Redesigning a minibinder for a Solitalea DUF4890 protein

The target is a DUF4890 domain-containing protein from Solitalea.

Target sequence: MKKLIMAVAALLITVAAYSQERTPRGAEERASMQTQKMTKSLSLTDDQQKKVQDINLMYAKKVDELREANAGDREAMFNGLKKIDGEKDAALKVVLSEKQMADYETLKKERMDKMKDQMKERKGYKNTPNKKDTV

Starting binder sequence: SEEIILEAFDEGFDILADAIEAGADEDEFNKVLDEVEDKAEKALEKAAKEGDLPEDVLQEIYEEGLDRLFAKIEALLDLLQ

In silico complex, binder last:
Amino acid sequence: MKKLIMAVAALLITVAAYSQERTPRGAEERASMQTQKMTKSLSLTDDQQKKVQDINLMYAKKVDELREANAGDREAMFNGLKKIDGEKDAALKVVLSEKQMADYETLKKERMDKMKDQMKERKGYKNTPNKKDTV
Amino acid sequence: SEEIILEAFDEGFDILADAIEAGADEDEFNKVLDEVEDKAEKALEKAAKEGDLPEDVLQEIYEEGLDRLFAKIEALLDLLQ
Repeated sequence: MKKLIMAVAALLITVAAYSQERTPRGAEERASMQTQKMTKSLSLTDDQQKKVQDINLMYAKKVDELREANAGDREAMFNGLKKIDGEKDAALKVVLSEKQMADYETLKKERMDKMKDQMKERKGYKNTPNKKDTV
Repeated sequence: SEEIILEAFDEGFDILADAIEAGADEDEFNKVLDEVEDKAEKALEKAAKEGDLPEDVLQEIYEEGLDRLFAKIEALLDLLQ
């Protein structure tokens, strides 16, 4: 039963991916994007940028491995993401100065808070009964 | 047919989590949210065309799924701060 449902789900996910321009980026692209943002926001040196890129890439790959290992188990995925994020930040702390690490943590919290506000706004808007095709 | 909707939300979580990990700013995050919602709405339309379940049941599944997705992403954002 579950294997049939997962097989259908995998097929449908593939079809949905083909129908959308935006698809999940590979680990290399995700790591590069984050490293460039951190370089600008933290004023990373060239040496720091190389080390941060290696860290970002390693943990992006760990996220991909976690997702593959825990397909369909959102609780395991959620807990694994928390663990990976904590390990990644610990690795970054070794490379960044105290000021850079403090700035990173502040910017991360501010970014997360803004995203949470967006989620709350969308949740309230999407609960309106007349949003469906009858509009 | 409900599997179509549920898997769109599972994919949506993965896409949003990847964007958060990549350091998406608010504009990028909102674009990803728009795409995830669009995919979920298309999944609802596809499930309705298959005719396996009444549309009001499918709408309830969609609304619950969207609420759970947003709650899970909000919880993830809390854990990653």

All structures and changes in binding described here are computed predictions, not measurements.

Carrying K to E at position 39, the binder is predicted to bind about as well as the starting design. Its K39, on helix 2, has no steady target contact. E39 rests against target V15, but contacts made by helix 3 lapse. The starting sequence remains the working design.

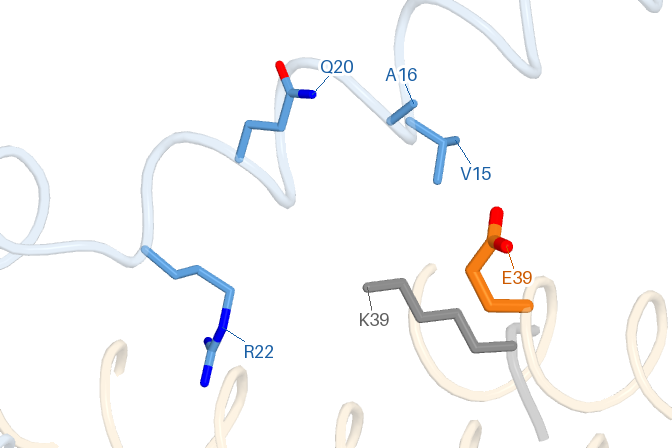
K to E at position 39 near target V15, A16, Q20 and R22, with the old side chain gray, the new one orange and target residues blue. These views use one predicted model apiece and draw its polar contacts as dashes; the text goes by what most predictions agree on, which may be fewer bonds.

Following a swap of A to D at position 71, the complex shows improved predicted binding. The alanine, on helix 3, makes no lasting contact, whereas the aspartate forms a salt bridge with target K123. Binder E74 also pairs with that lysine, while binder D67 lets go of it. Position 71 seems a good place to present a negative charge to K123, and the swap is kept.

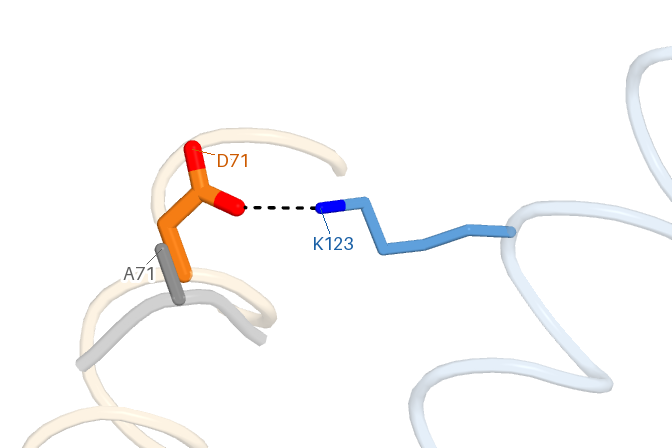
A to D at position 71, with target K123.

A variant with A to L at position 22, R to Y at position 68 and L to Y at position 80 is modelled as a severely compromised binder. Beforehand, binder A22 touches target R30, binder L80 lies against target D85 and M112, and binder R68 has no steady partner. The variant cannot be placed reliably on the target, so there are no new contacts to explain the loss. All three swaps are discarded.

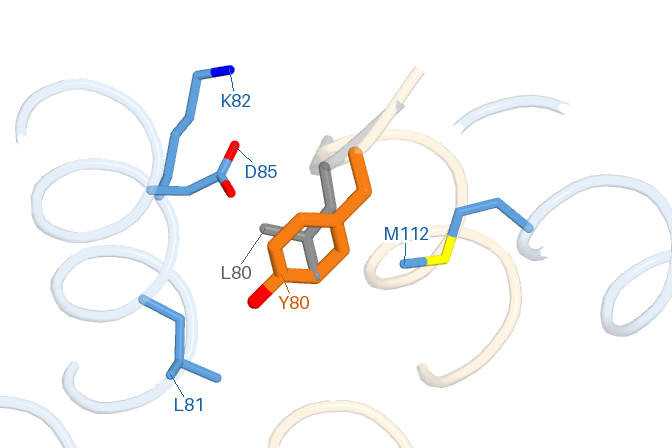
L to Y at position 80, with target L81, K82, D85 and M112.

The variant combining D to Y at position 10 with L to T at position 33 is expected to gain affinity. On helix 1, Y10 only grazes target R74, as the aspartate does in the working design. On helix 2, T33 keeps the leucine's contacts with target M119 and R122. These similar contacts do not explain the gain, although elsewhere binder E74 picks up packing with target K116 and a salt bridge with K120. Both swaps are carried forward.

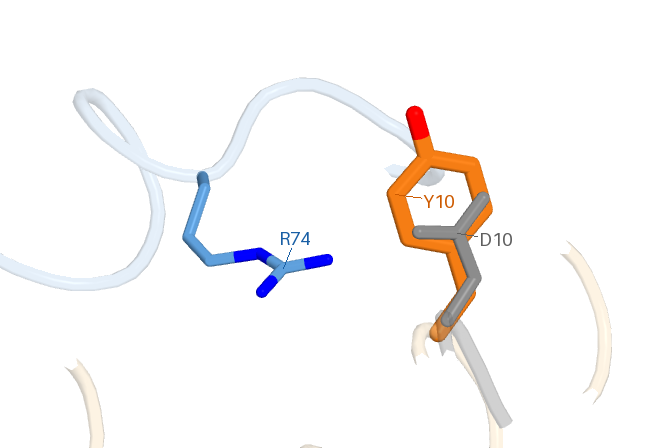
D to Y at position 10, with target R74.

Carrying F to Y at position 13, D to M at position 18 and L to F at position 76, the binder improves on the working design in predicted binding. Y13 keeps its position's contacts with target R74 and F78, and binder F76 those with target F78 and L81.

The clearest change is at position 18 on helix 1. The aspartate touches target R30 and forms a salt bridge with R67, whereas the methionine lies along target V63, R67 and M77, a surface that plausibly suits a flexible, nonpolar chain. Nearby, binder A17 now reaches target F78, and binder E21 leaves target R30 for L81. The three swaps join the working design, their separate contributions unresolved by this comparison.

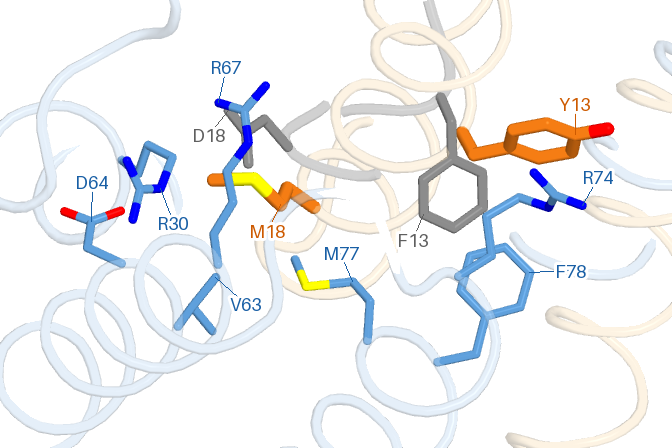
D to M at position 18 and F to Y at position 13, with target residues including R30, V63, R67, R74, M77 and F78.

Following M to Y at position 18 and L to Q at position 80, the modelled complex shows greatly impaired binding. The binder shifts on the target, and Y18 meets target R25 and R30 in place of V63, R67 and M77. Binder Q80 stays against target D85 and M112, losing K82 and adding a backbone hydrogen bond to K108. The ring may fit the methionine's site poorly, or position 80 may need a nonpolar chain. Neither swap is kept.

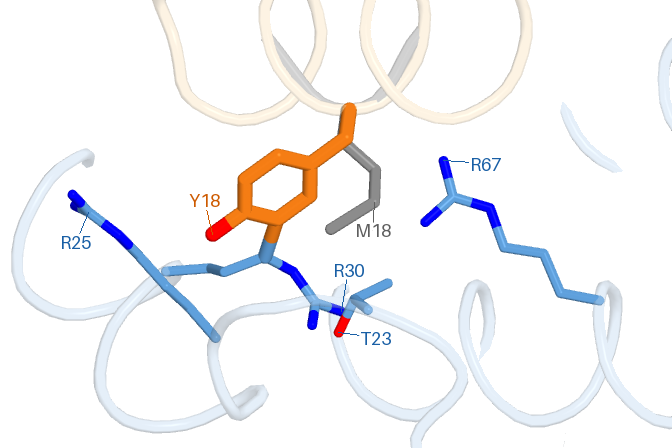
M to Y at position 18, with the old binder laid onto the new pose and target T23, R25, R30 and R67 drawn.

The variant with F to Y at position 70 behaves in the prediction as an improved binder. Either ring, projecting from helix 3, lies against target M119, R122 and K123, and the salt bridge from binder E74 to target K123 disappears. A hydroxyl may suit these partly charged surroundings, but no new contact accounts for the gain. Y70 enters the working design.

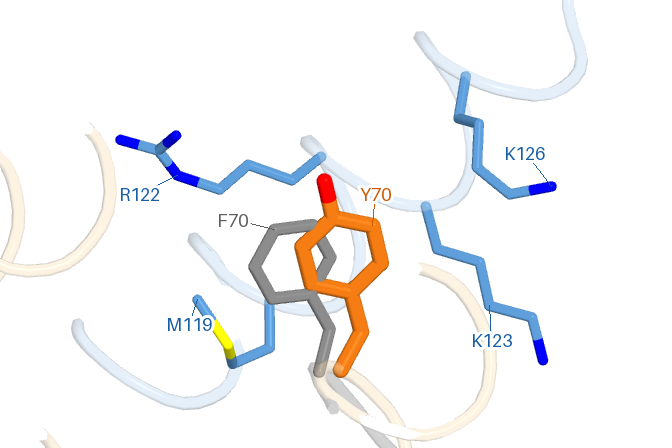
F to Y at position 70, with target M119, R122, K123 and K126.

With T to W at position 33 and F to W at position 76, the binder is expected to lose a great deal of affinity. W33 adds target M119 to the threonine's contact with R122, and binder W76 still meets target F78 and L81. However, binder A17 parts from target F78, and binder E21 loses its backbone hydrogen bond to target K88. One or both bulky rings may disturb the seating of helix 1, and the pair is dropped.

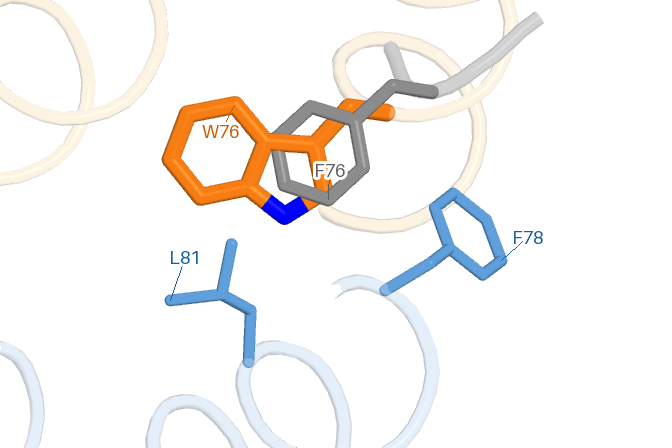
F to W at position 76, with target F78 and L81.

Carrying N to D at position 30, the binder is essentially unchanged in predicted binding. This helix 2 position keeps its packing with target Q118 and its backbone hydrogen bond to R122, while a side-chain hydrogen bond to R122 becomes a salt bridge. Binder D34 and E37 already pair with that arginine, so more negative charge may add little. The working design retains N30.

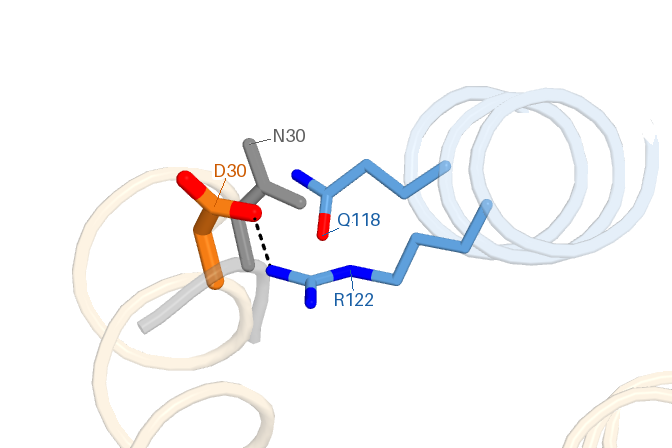
N to D at position 30, with target Q118 and R122.

Following F to L at position 29, V to L at position 32 and K to E at position 39, all on helix 2, the complex shows weaker computed binding. Binder F29 spans target M115 and M119, but the smaller leucine reaches only M115. Positions 32 and 39 have no steady target contact before or after, making the missing ring the likeliest cause, though it is not tested alone. The swaps are set aside.

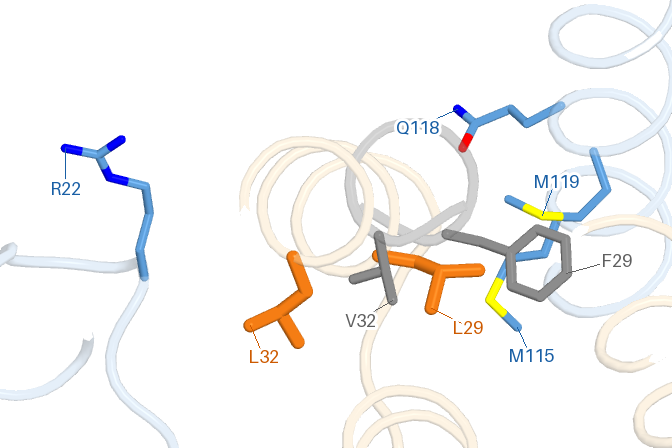
F to L at position 29 and V to L at position 32, with target R22, M115, Q118 and M119.

A variant with E to Q at position 21, K to E at position 39 and E to M at position 74 is predicted to be a poorer binder. On helix 1, Q21 still touches target L81 and avoids the like charge of D85, but gives up the salt bridge and backbone hydrogen bond with K88. Binder M74 adds packing with target M119 while forfeiting the salt bridge to K120, and binder E39 merely brushes target L4. Either lost charge pair could matter, and the working design stands.

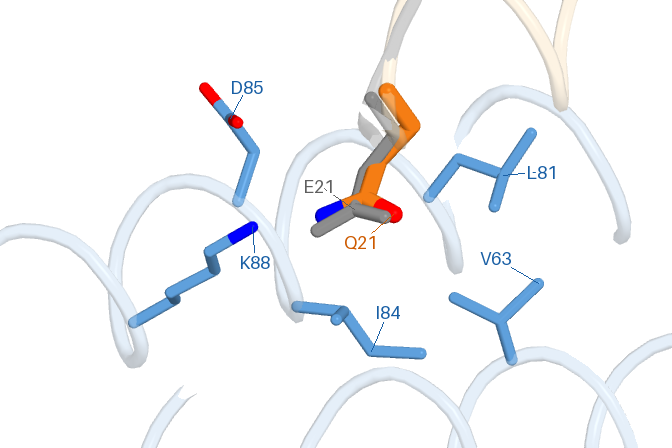
E to Q at position 21, with target V63, L81, I84, D85 and K88.

The variant with M to Q at position 18, G to A at position 23 and K to I at position 72 is expected to suffer a large loss of affinity. Q18 abandons target V63, R67 and M77 for R30 and the backbone of R25. In the binder's loop, A23 preserves the backbone hydrogen bond to target K37. Binder I72 removes a like charge beside target R74 and adds contact with F78. Glutamine thus leaves the methionine's site as tyrosine does, which implicates position 18 without isolating it. None of these swaps is kept.

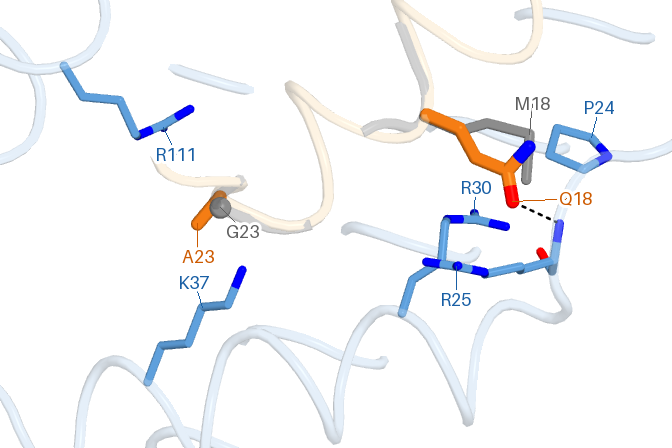
M to Q at position 18 and G to A at position 23, with the old binder laid onto the new pose and target P24, R25, R30, K37 and R111 drawn.

Carrying E to Q at position 21 and K to A at position 46, the binder falls below the working design in predicted binding. Position 46, on helix 2, has no steady target contact with either side chain, while Q21 again loses the links to target K88. Binder E74 is intact this time, strengthening the inference that pairing with target K88 outweighs any repulsion from D85. Both swaps are rejected.

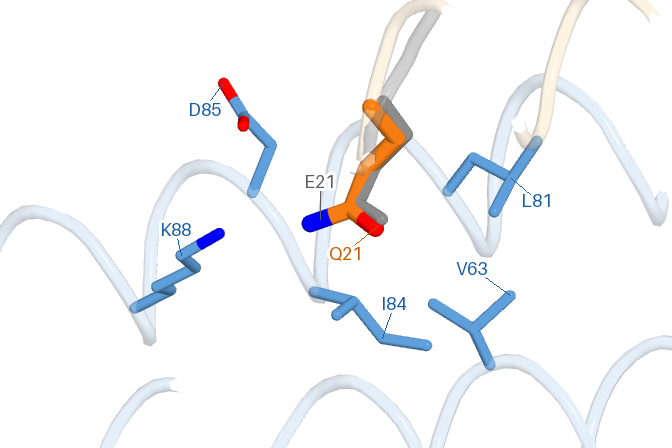
E to Q at position 21, with target residues including L81, D85 and K88.

Following K to E at position 39 alone, now in the current working design, the complex shows about the same predicted binding. Neither side chain holds a target contact, and a new salt bridge from binder E11 to target R67 brings no evident benefit. K39 stays. The result suggests that the losses in the combinations containing this swap stem from its companions.

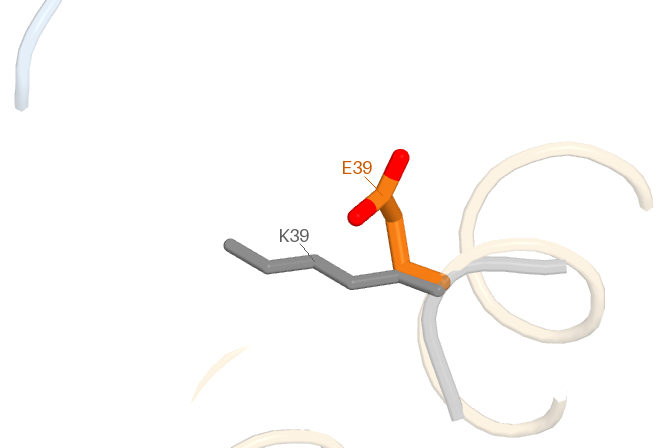
K to E at position 39, with no target residue close enough to draw.

The variant with L to A at position 79 is modelled as a weaker binder. Near the end of helix 3, both side chains touch target F78 and K82, but alanine offers less nonpolar surface. Binder A17 also loses target F78, and binder E74 its packing with target K116. The leucine probably helps fill the space around target F78, and it is retained.

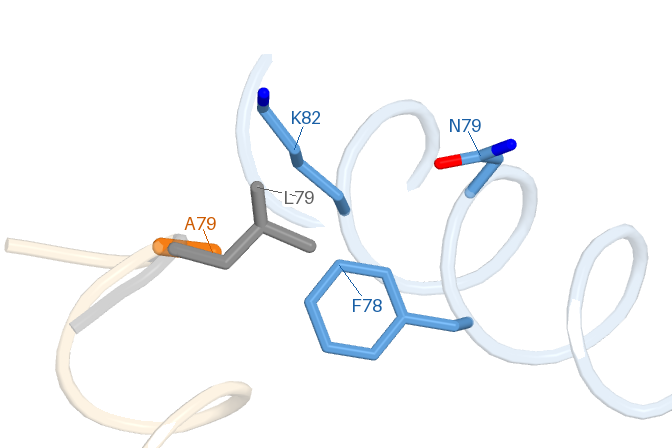
L to A at position 79, with target F78, N79 and K82.

The variant with F to L at position 76, which restores the starting residue, is expected to lose affinity. Leucine still meets target F78 and L81, yet binder Y13 and A17 lose target F78, and binder M18 loses target M77. This single swap shows that phenylalanine contributes to predicted binding in this background, perhaps by helping to seat helix 1. The working design keeps F76.

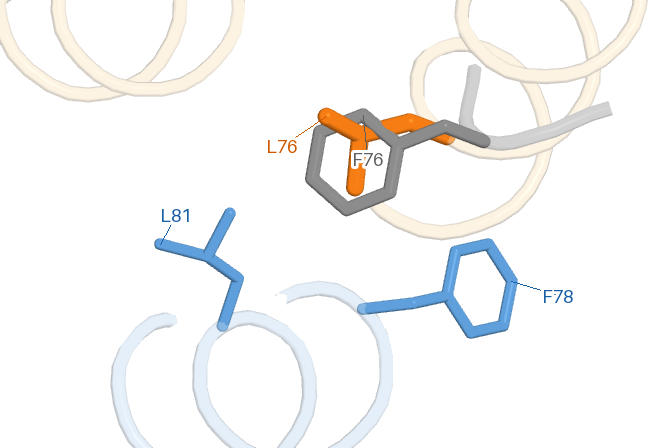
F to L at position 76, with target F78 and L81.

The best design overall is predicted to bind far better than the start. It carries D to Y at position 10, F to Y at position 13, D to M at position 18, L to T at position 33, F to Y at position 70, A to D at position 71 and L to F at position 76.

Final binder sequence: SEEIILEAFYEGYDILAMAIEAGADEDEFNKVTDEVEDKAEKALEKAAKEGDLPEDVLQEIYEEGLDRLYDKIEAFLDLLQ

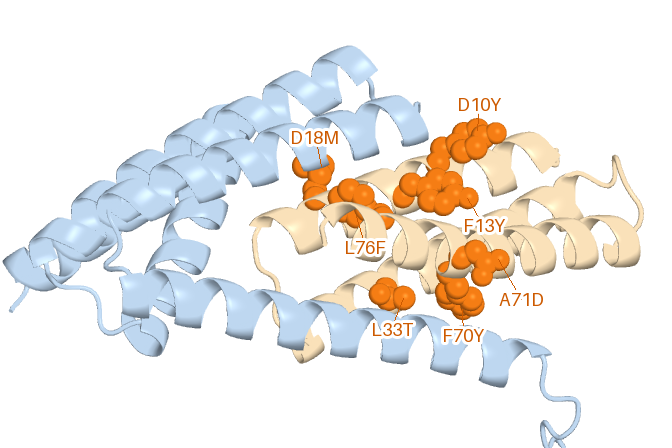
The whole final complex, with the target pale blue, the binder pale orange and side chains that differ from the start shown as orange spheres.

The predictions favor a binder that covers two nonpolar regions of this target. Around target V63, M77, F78 and L81, they favor phenylalanine at binder position 76 and leucine at 79, with evidence from combined swaps for methionine at 18. Along target M112, M115 and M119, they favor tyrosine at binder position 70 and, less certainly, phenylalanine at 29 and leucine at 80.

At the edges, they favor acidic side chains facing the target's lysines: aspartate at binder position 71 for K123, and probably glutamate at 21 for K88. Extra negative charge at binder position 30 or 39 brings no clear predicted gain. The predictions argue against shrinking the side chains at 76 and 79, and probably 29. They most strongly disfavor the combinations that replace binder M18 or L80, or that put tryptophan at both 33 and 76.